Designing a nanobody against a WGR domain-containing protein

The target, a WGR domain-containing protein from Gammaproteobacteria (possibly one domain of it): MLSTWTKIEPTRNCYRFYAISLADDLFNAYVVSCAWGRIGAKKFRRKVVVFNSLEEAMTKIKYEESLRLKHQYQPA

The starting nanobody: QVQLVESGGGLVQPGGSLRLSCAASGSIDDIVFMGWYRQAPGEQRESVASMVWNGITRYADSVKGRFTISRDNAKNTVALQMNSLKPEDTAVYYCHALYQLLFDDVKYWGQGTQVTVSS

Computed backbone of the complex, before any changes:
């Protein structure tokens, strides 16, 4: 699962992305990976959180998506 | 395209040690987790060890205390140090990785390396 968001405001030189991934690891843990940075750059930031339940992982994902909407990101 | 290449397998006596290595051809910065699974003839695949990008490790109960997963970012590799090997550790060992790209997440598997523990 991958949820990708962008914020593009050329007059302000704003070209940002935010990507959220959910995957099962080899041991049935739920790994949420958030990556963000400038579109087209070689480097970006990443934060990874591991949950023991799908419900907790989905709660984290929906929270992060709500922040993107609040900050005027668009789904990509 | 990312390739995962395992090395370090071989024949060893019980109680011996081996170090497996998995070299990844893609950027290590895109890896969410890497790990190892194994399969013996006629048996189902078994998860052995994994490491998440933030450093959290997990191990199968059958290998805890004997196996250690580690990462070398400079060499773009993940290693599995296997100590106190037993005949039941005999299997083909496969490296596995999940990559998160901007618009895709992709799982990769290695071709496997044979580990044989016998007198």
């Amino acid at each position: 699962m991958l949820s990708t968001w962008t914020k593009i405001e050329p007059t302000r030189n704003c070209y940002r992305f935010y990507a959220i991934s959910l995957a099962d690891d080899l041991f049935n843990a739920y790994v949420v990976s958030c990556a963000w940075g400038r579109i087209g750059a070689k480097k970006f930031r990443r934060k990874v959180v591991v949950f023991n339940s799908l419900e907790e992982a989905m709660t984290k994902i929906k929270y992060e998506e709500s922040l993107r909407l609040k900050h005027q990101y668009q789904p990509a | 395209q990312v390739q995962l290449v395992e090395s370090g397998g071989g024949l060893v006596q019980p109680g011996g040690s081996l170090r497996l290595s998995c070299a990844a051809s893609g950027s290590i910065d895109d890896i969410v987790f890497m790990g190892w699974y194994r399969q013996a003839p006629g048996e189902q695949r078994e998860s052995v060890a994994s490491m998440v990008w933030n450093g959290i490790t997990r191990y199968a109960d059958s290998v805890k205390g004997r196996f250690t997963i580690s990462r070398d970012n400079a060499k773009n590799t993940v290693a599995l140090q296997m100590n106190s090997l037993k005949p039941e550790d005999t299997a083909v060992y496969y490296c596995h990785a999940l990559y998160q790209l901007l618009f895709d997440d992709v799982k990769y598997w290695g071709q496997g390396t044979q580990v044989t523990v016998s007198s």

The site consists mostly of target strands, presenting Ser21, Ser33, Arg46, Val48 and Val50, with Asp24 and Asp25 leading into a loop that carries Leu26 and Phe27. The nanobody meets it with all three CDR loops and framework Ser47. Numbering is sequential along each chain and follows no antibody scheme. All structures and effects here come from computation, not from experiment.

1. What happens with isoleucine in place of Leu102, in the binder's CDR3? Result: Predicted affinity is higher, and the mutation is kept. Both side chains rest against target Phe17, but Ile102 adds a backbone hydrogen bond to target Thr4. Binder Gln100 gains a bond to the backbone of target Ala19, while binder Arg58 loses its salt bridge to target Asp25. The β-branched side chain may favor an extended backbone suited to these strands.

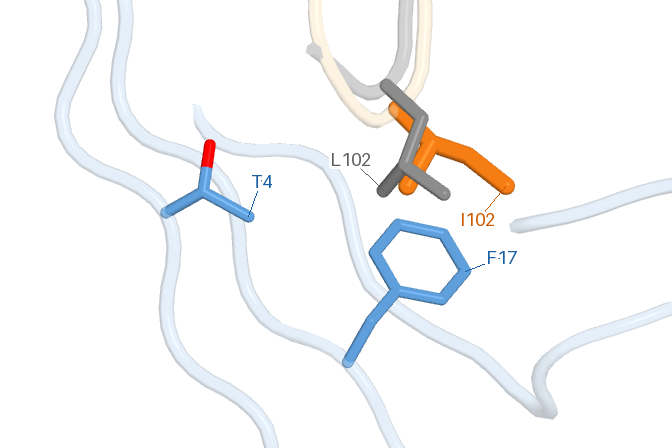
Isoleucine (orange, new) in place of Leu102 (gray, old), with target Thr4 and Phe17 in blue. Only one of the repeated predictions is pictured each time, with dashes for its possible hydrogen bonds; a bond that most other predictions lack is treated as absent in the text.

2. How does CDR3 respond to proline in place of Asp105? Result: Predicted affinity is lower than for the best design so far, so aspartate stays. It lies against target Leu2 and Ser21 and hydrogen-bonds to the serine. Proline cannot make that side-chain bond and restricts the backbone. Either could matter, but the candidate has no reliable modelled placement to tell us.

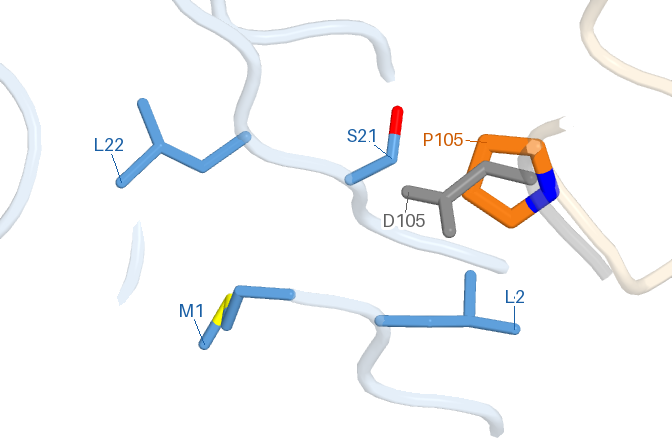
Proline in place of Asp105, with target Leu2 and Ser21.

3. What about tyrosine in place of Lys107, further along CDR3? Result: Predicted affinity is much lower, and the mutation is dropped. Lysine donates a hydrogen bond to the backbone of target Asp24. How the tyrosine candidate sits is uncertain, but a flexible, positive side chain plausibly suits this acidic stretch better than a neutral ring.

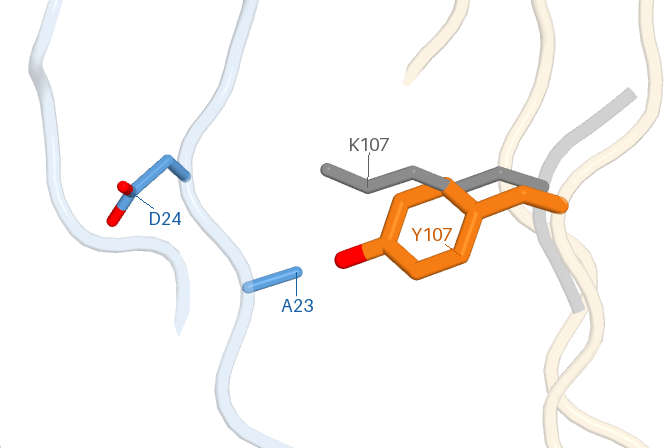
Tyrosine in place of Lys107, beside target Ala23 and Asp24.

4. Suppose CDR3 carries isoleucine in place of Gln100? Result: This candidate has far lower predicted affinity, so glutamine remains. Gln100 hydrogen-bonds to the target backbone at Ala19 and Ser33, and to the side chains of target Ser33 and Arg46. No dependable arrangement emerges for isoleucine, whose hydrocarbon side chain presumably cannot sustain that polar network.

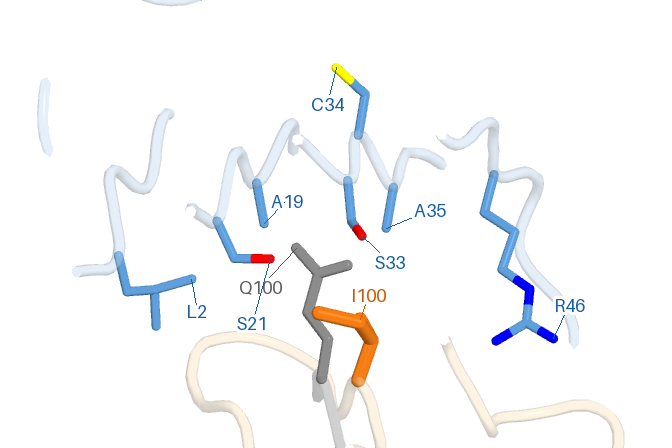
Isoleucine in place of Gln100, among target Ala19, Ser21, Ser33 and Arg46.

5. Turning to CDR2, what does serine in place of Arg58 do? Result: Predicted affinity is much lower, and serine is rejected. In the best design so far, arginine lies against the ring of target Phe27. Serine is probably too short to cover that ring, although its own contacts cannot be assigned with confidence.

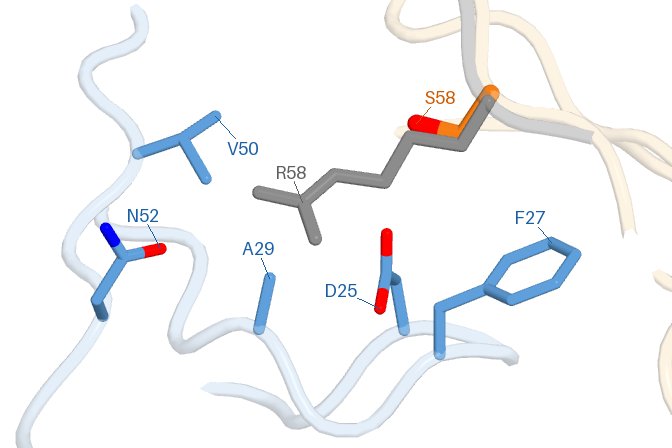
Serine in place of Arg58, overlaid on the earlier design's pose, with target Asp25 and Phe27.

6. And an aromatic side chain, tyrosine in place of Arg58? Result: Again predicted affinity is far lower, and arginine stays. Tyrosine could in principle stack on target Phe27, yet no trustworthy complex is modelled. Bulk alone seems unable to replace arginine's contact with that ring.

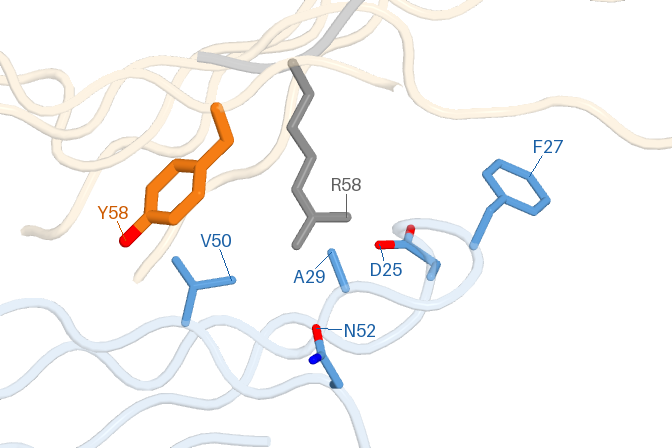
Tyrosine in place of Arg58, with target Asp25 and Phe27.

7. What if the charge is conserved, with lysine in place of Arg58? Result: Lysine also gives much lower predicted affinity and is set aside. Its binding geometry is unresolved, but positive charge is evidently not enough. Arginine's flat guanidinium group may lie against target Phe27 in a way that lysine's amine cannot.

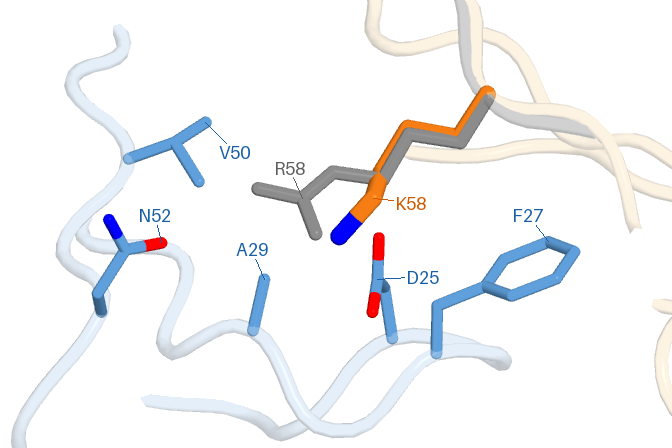
Lysine in place of Arg58, superimposed on the earlier design's pose, with target Asp25 and Phe27.

8. Elsewhere in CDR2, what follows from aspartate in place of Asn54? Result: Predicted affinity is higher, and Asp54 joins Ile102 in the best design so far. Asparagine hydrogen-bonds to the backbone of target Val48, whereas aspartate makes no lasting contact with the target. The contacts do not explain the gain, though they suggest that this bond is dispensable.

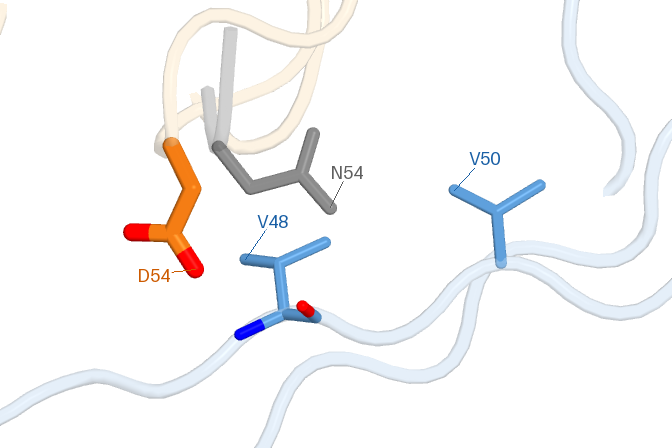
Aspartate in place of Asn54, with target Val48 and Val50.

9. How does arginine in place of Ile56 fare in the same loop? Result: It lowers predicted affinity, so isoleucine is retained. Each residue only grazes target Val50, which leaves the cause unclear. A long, charged side chain may simply be a poorer neighbor for valine.

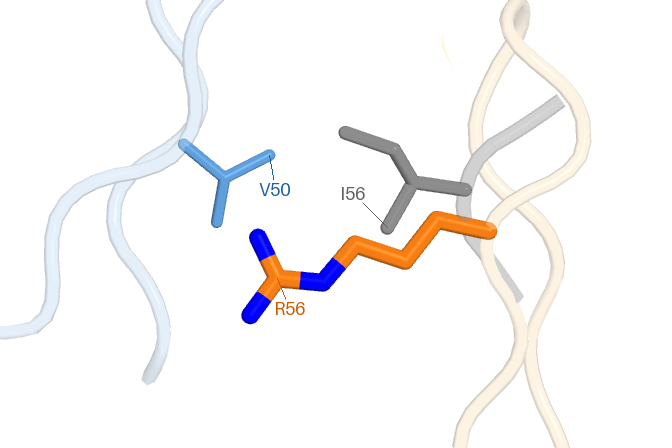
Arginine in place of Ile56, near target Val50.

10. Moving to CDR1, what comes of serine in place of Asp30? Result: Predicted affinity is lower, and the mutation is discarded. Both residues make only glancing contact with target Phe44 and Arg46. Removing a negative charge near that arginine could weaken an attraction that needs no close packing.

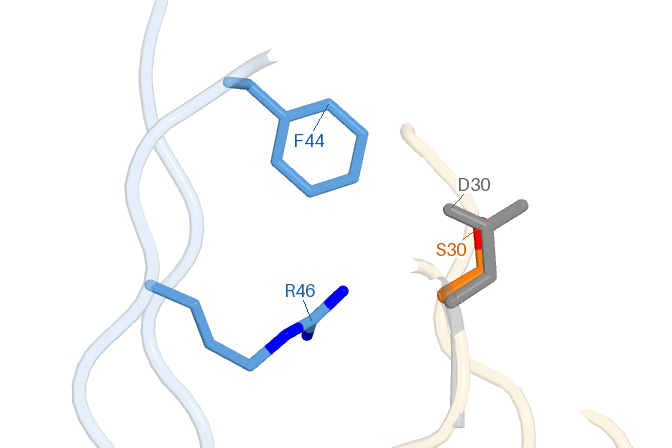
Serine in place of Asp30, near target Phe44 and Arg46.

11. Back in CDR2, what is the effect of proline in place of Arg58? Result: Predicted affinity is far lower, leaving the best design so far unchanged. The candidate cannot be placed reliably. Like the other replacements here, proline lacks the guanidinium group that may suit target Phe27, and it could also distort the backbone.

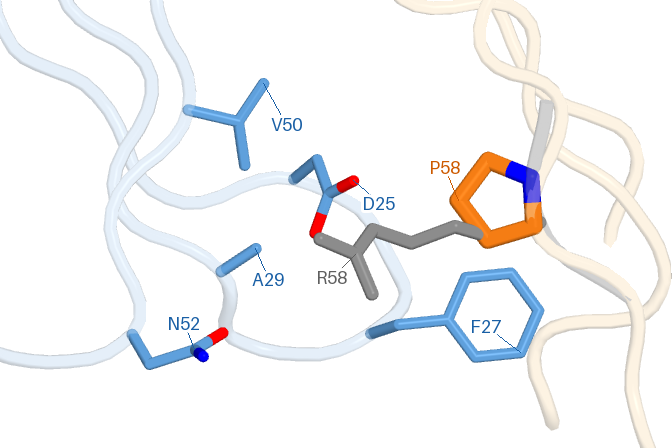
Proline in place of Arg58, laid over the earlier design's pose, with target Asp25 and Phe27.

12. What does a smaller CDR2 residue do, valine in place of Trp53? Result: The candidate has higher predicted affinity, and Val53 is carried forward. Tryptophan, for all its size, finds no consistent partner on the target, while valine nestles against target Val48. A compact nonpolar group appears to fit this patch better.

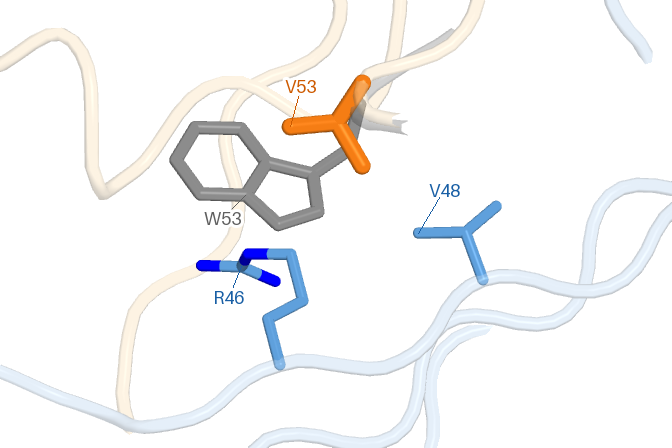
Valine in place of Trp53, with target Arg46 and Val48.

13. What if CDR1 has an extra hydroxyl, with tyrosine in place of Phe33? Result: Predicted affinity is lower, so phenylalanine stays. Its ring contacts target Asp24, Asp25 and Val31. Tyrosine keeps the Asp25 contact and hydrogen-bonds to the Asp24 backbone, but gives up Val31. Binder Lys107 gains a salt bridge to target Asp24, and binder Gln100 stops packing against target Arg46. The new polar contacts apparently do not repay the lost packing.

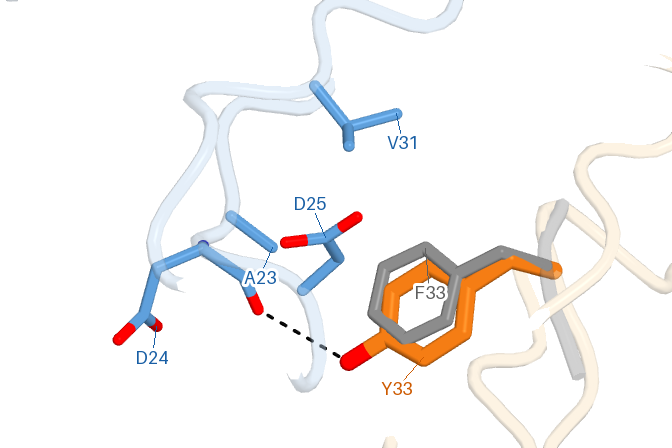
Tyrosine in place of Phe33, with target Asp24, Asp25 and Val31.

14. Also in CDR1, how about alanine in place of Asp29? Result: Predicted affinity is much lower, and alanine is not adopted. The backbone hydrogen bond to target Arg46 survives, and binder Tyr37 even gains contact with target Leu26, so these contacts do not account for the loss. The missing negative charge, near a basic part of the target, is a possible cause.

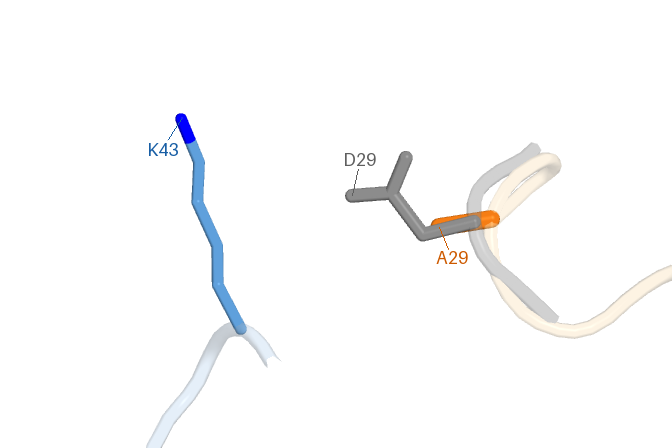
Alanine in place of Asp29, with target Lys43.

15. Returning to CDR3, what happens with tryptophan in place of Asp104? Result: Predicted affinity comes out lower, and the mutation is left behind. Tryptophan merely brushes target Leu2, as aspartate does, so its large ring seems to buy no useful packing. Elsewhere, binder Lys107 gains a salt bridge to target Asp24, and binder Gln100 loses its packing against target Arg46.

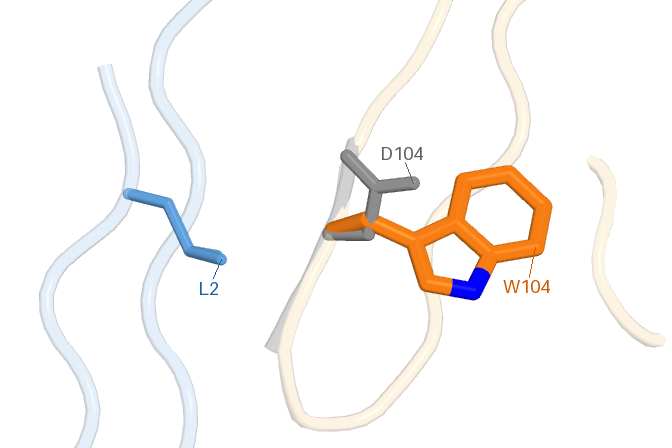
Tryptophan in place of Asp104, near target Leu2.

16. And serine in place of Asp104? Result: Predicted affinity is higher, and serine is kept. Contact with target Leu2 stays marginal, but binder Phe33 now reaches target Ala23, and binder Lys107 forms the salt bridge to target Asp24. Binder Asp29 loses its backbone bond to target Arg46, and binder Gln100 loses packing against target Ser33 and Arg46. Tryptophan also removes the charge and brings that salt bridge, so neither alone explains the gain. A small polar residue may let the loop settle more favorably.

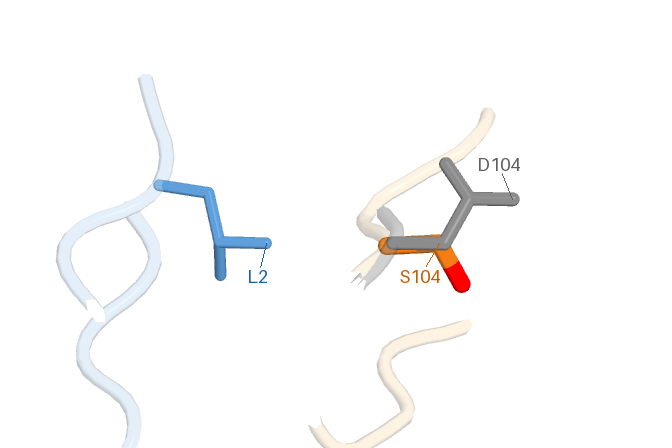
Serine in place of Asp104, near target Leu2.

17. What does arginine in place of Gly35 do in CDR1? Result: Predicted affinity is lower, so glycine remains. Glycine scarcely meets target Leu26, whereas arginine hydrogen-bonds to the backbone of target Asp24 and forms a salt bridge with target Asp25. Binder Asp29 regains its bond to target Arg46, and binder Ser50 contacts target Leu26. However, binder Phe33 loses its packing against target Ala23, Asp24 and Asp25, suggesting that arginine displaces a more valuable neighbor.

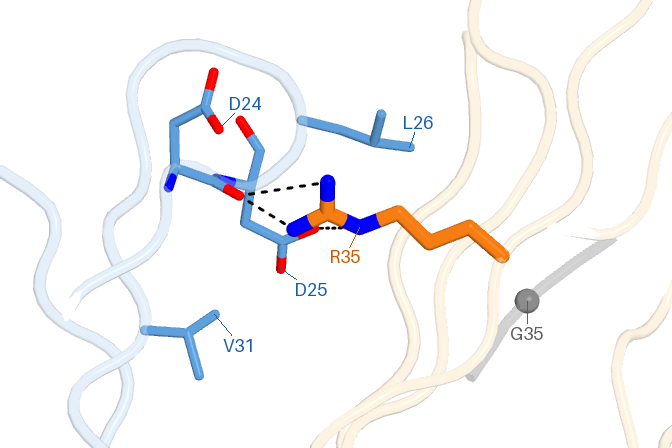
Arginine in place of Gly35, with target Asp24, Asp25 and Leu26.

The best design overall is candidate 16, which combines Val53, Asp54, Ile102 and Ser104. Its predicted affinity is much higher than that of the starting nanobody, and its interface is modelled with confidence.

Its sequence: QVQLVESGGGLVQPGGSLRLSCAASGSIDDIVFMGWYRQAPGEQRESVASMVVDGITRYADSVKGRFTISRDNAKNTVALQMNSLKPEDTAVYYCHALYQLIFSDVKYWGQGTQVTVSS

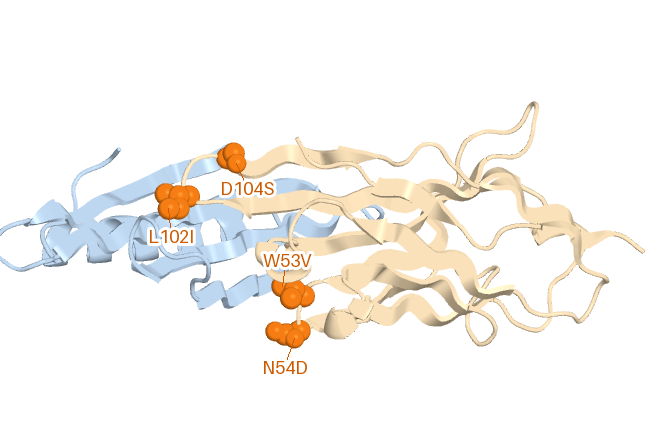
The whole final complex, with the target pale blue, the binder pale orange and side chains that differ from the start as orange spheres.

So what does this target want from a binder? Along the strands, the predictions favor a polar network in CDR3, with Gln100 bonding to target Ala19, Ser33 and Arg46, and Asp105 to target Ser21. Nonpolar side chains flank it: binder Ile102 against target Phe17, binder Phe103 against target Thr4, and compact valines at binder positions 52 and 53 against target Val48.

Around the target's acidic stretch and hydrophobic loop, they favor a plain aromatic ring at binder position 33, lysine at 107 and arginine at 58. In the final model Arg58 both covers target Phe27 and pairs with target Asp25, while binder Ser47 and His96 hold target Leu26. Aspartates are preferred at binder positions 29 and 30, the former ending up in a salt bridge with target Lys43. Binder Asp54 and Ser104 are favored despite little direct contact.

The predictions argue against replacing binder Arg58, Gln100, Lys107 or Asp29, against proline at 105, and against bulky residues at the marginal positions 56 and 104. They also discourage new polar contacts that come at the expense of binder Phe33's packing.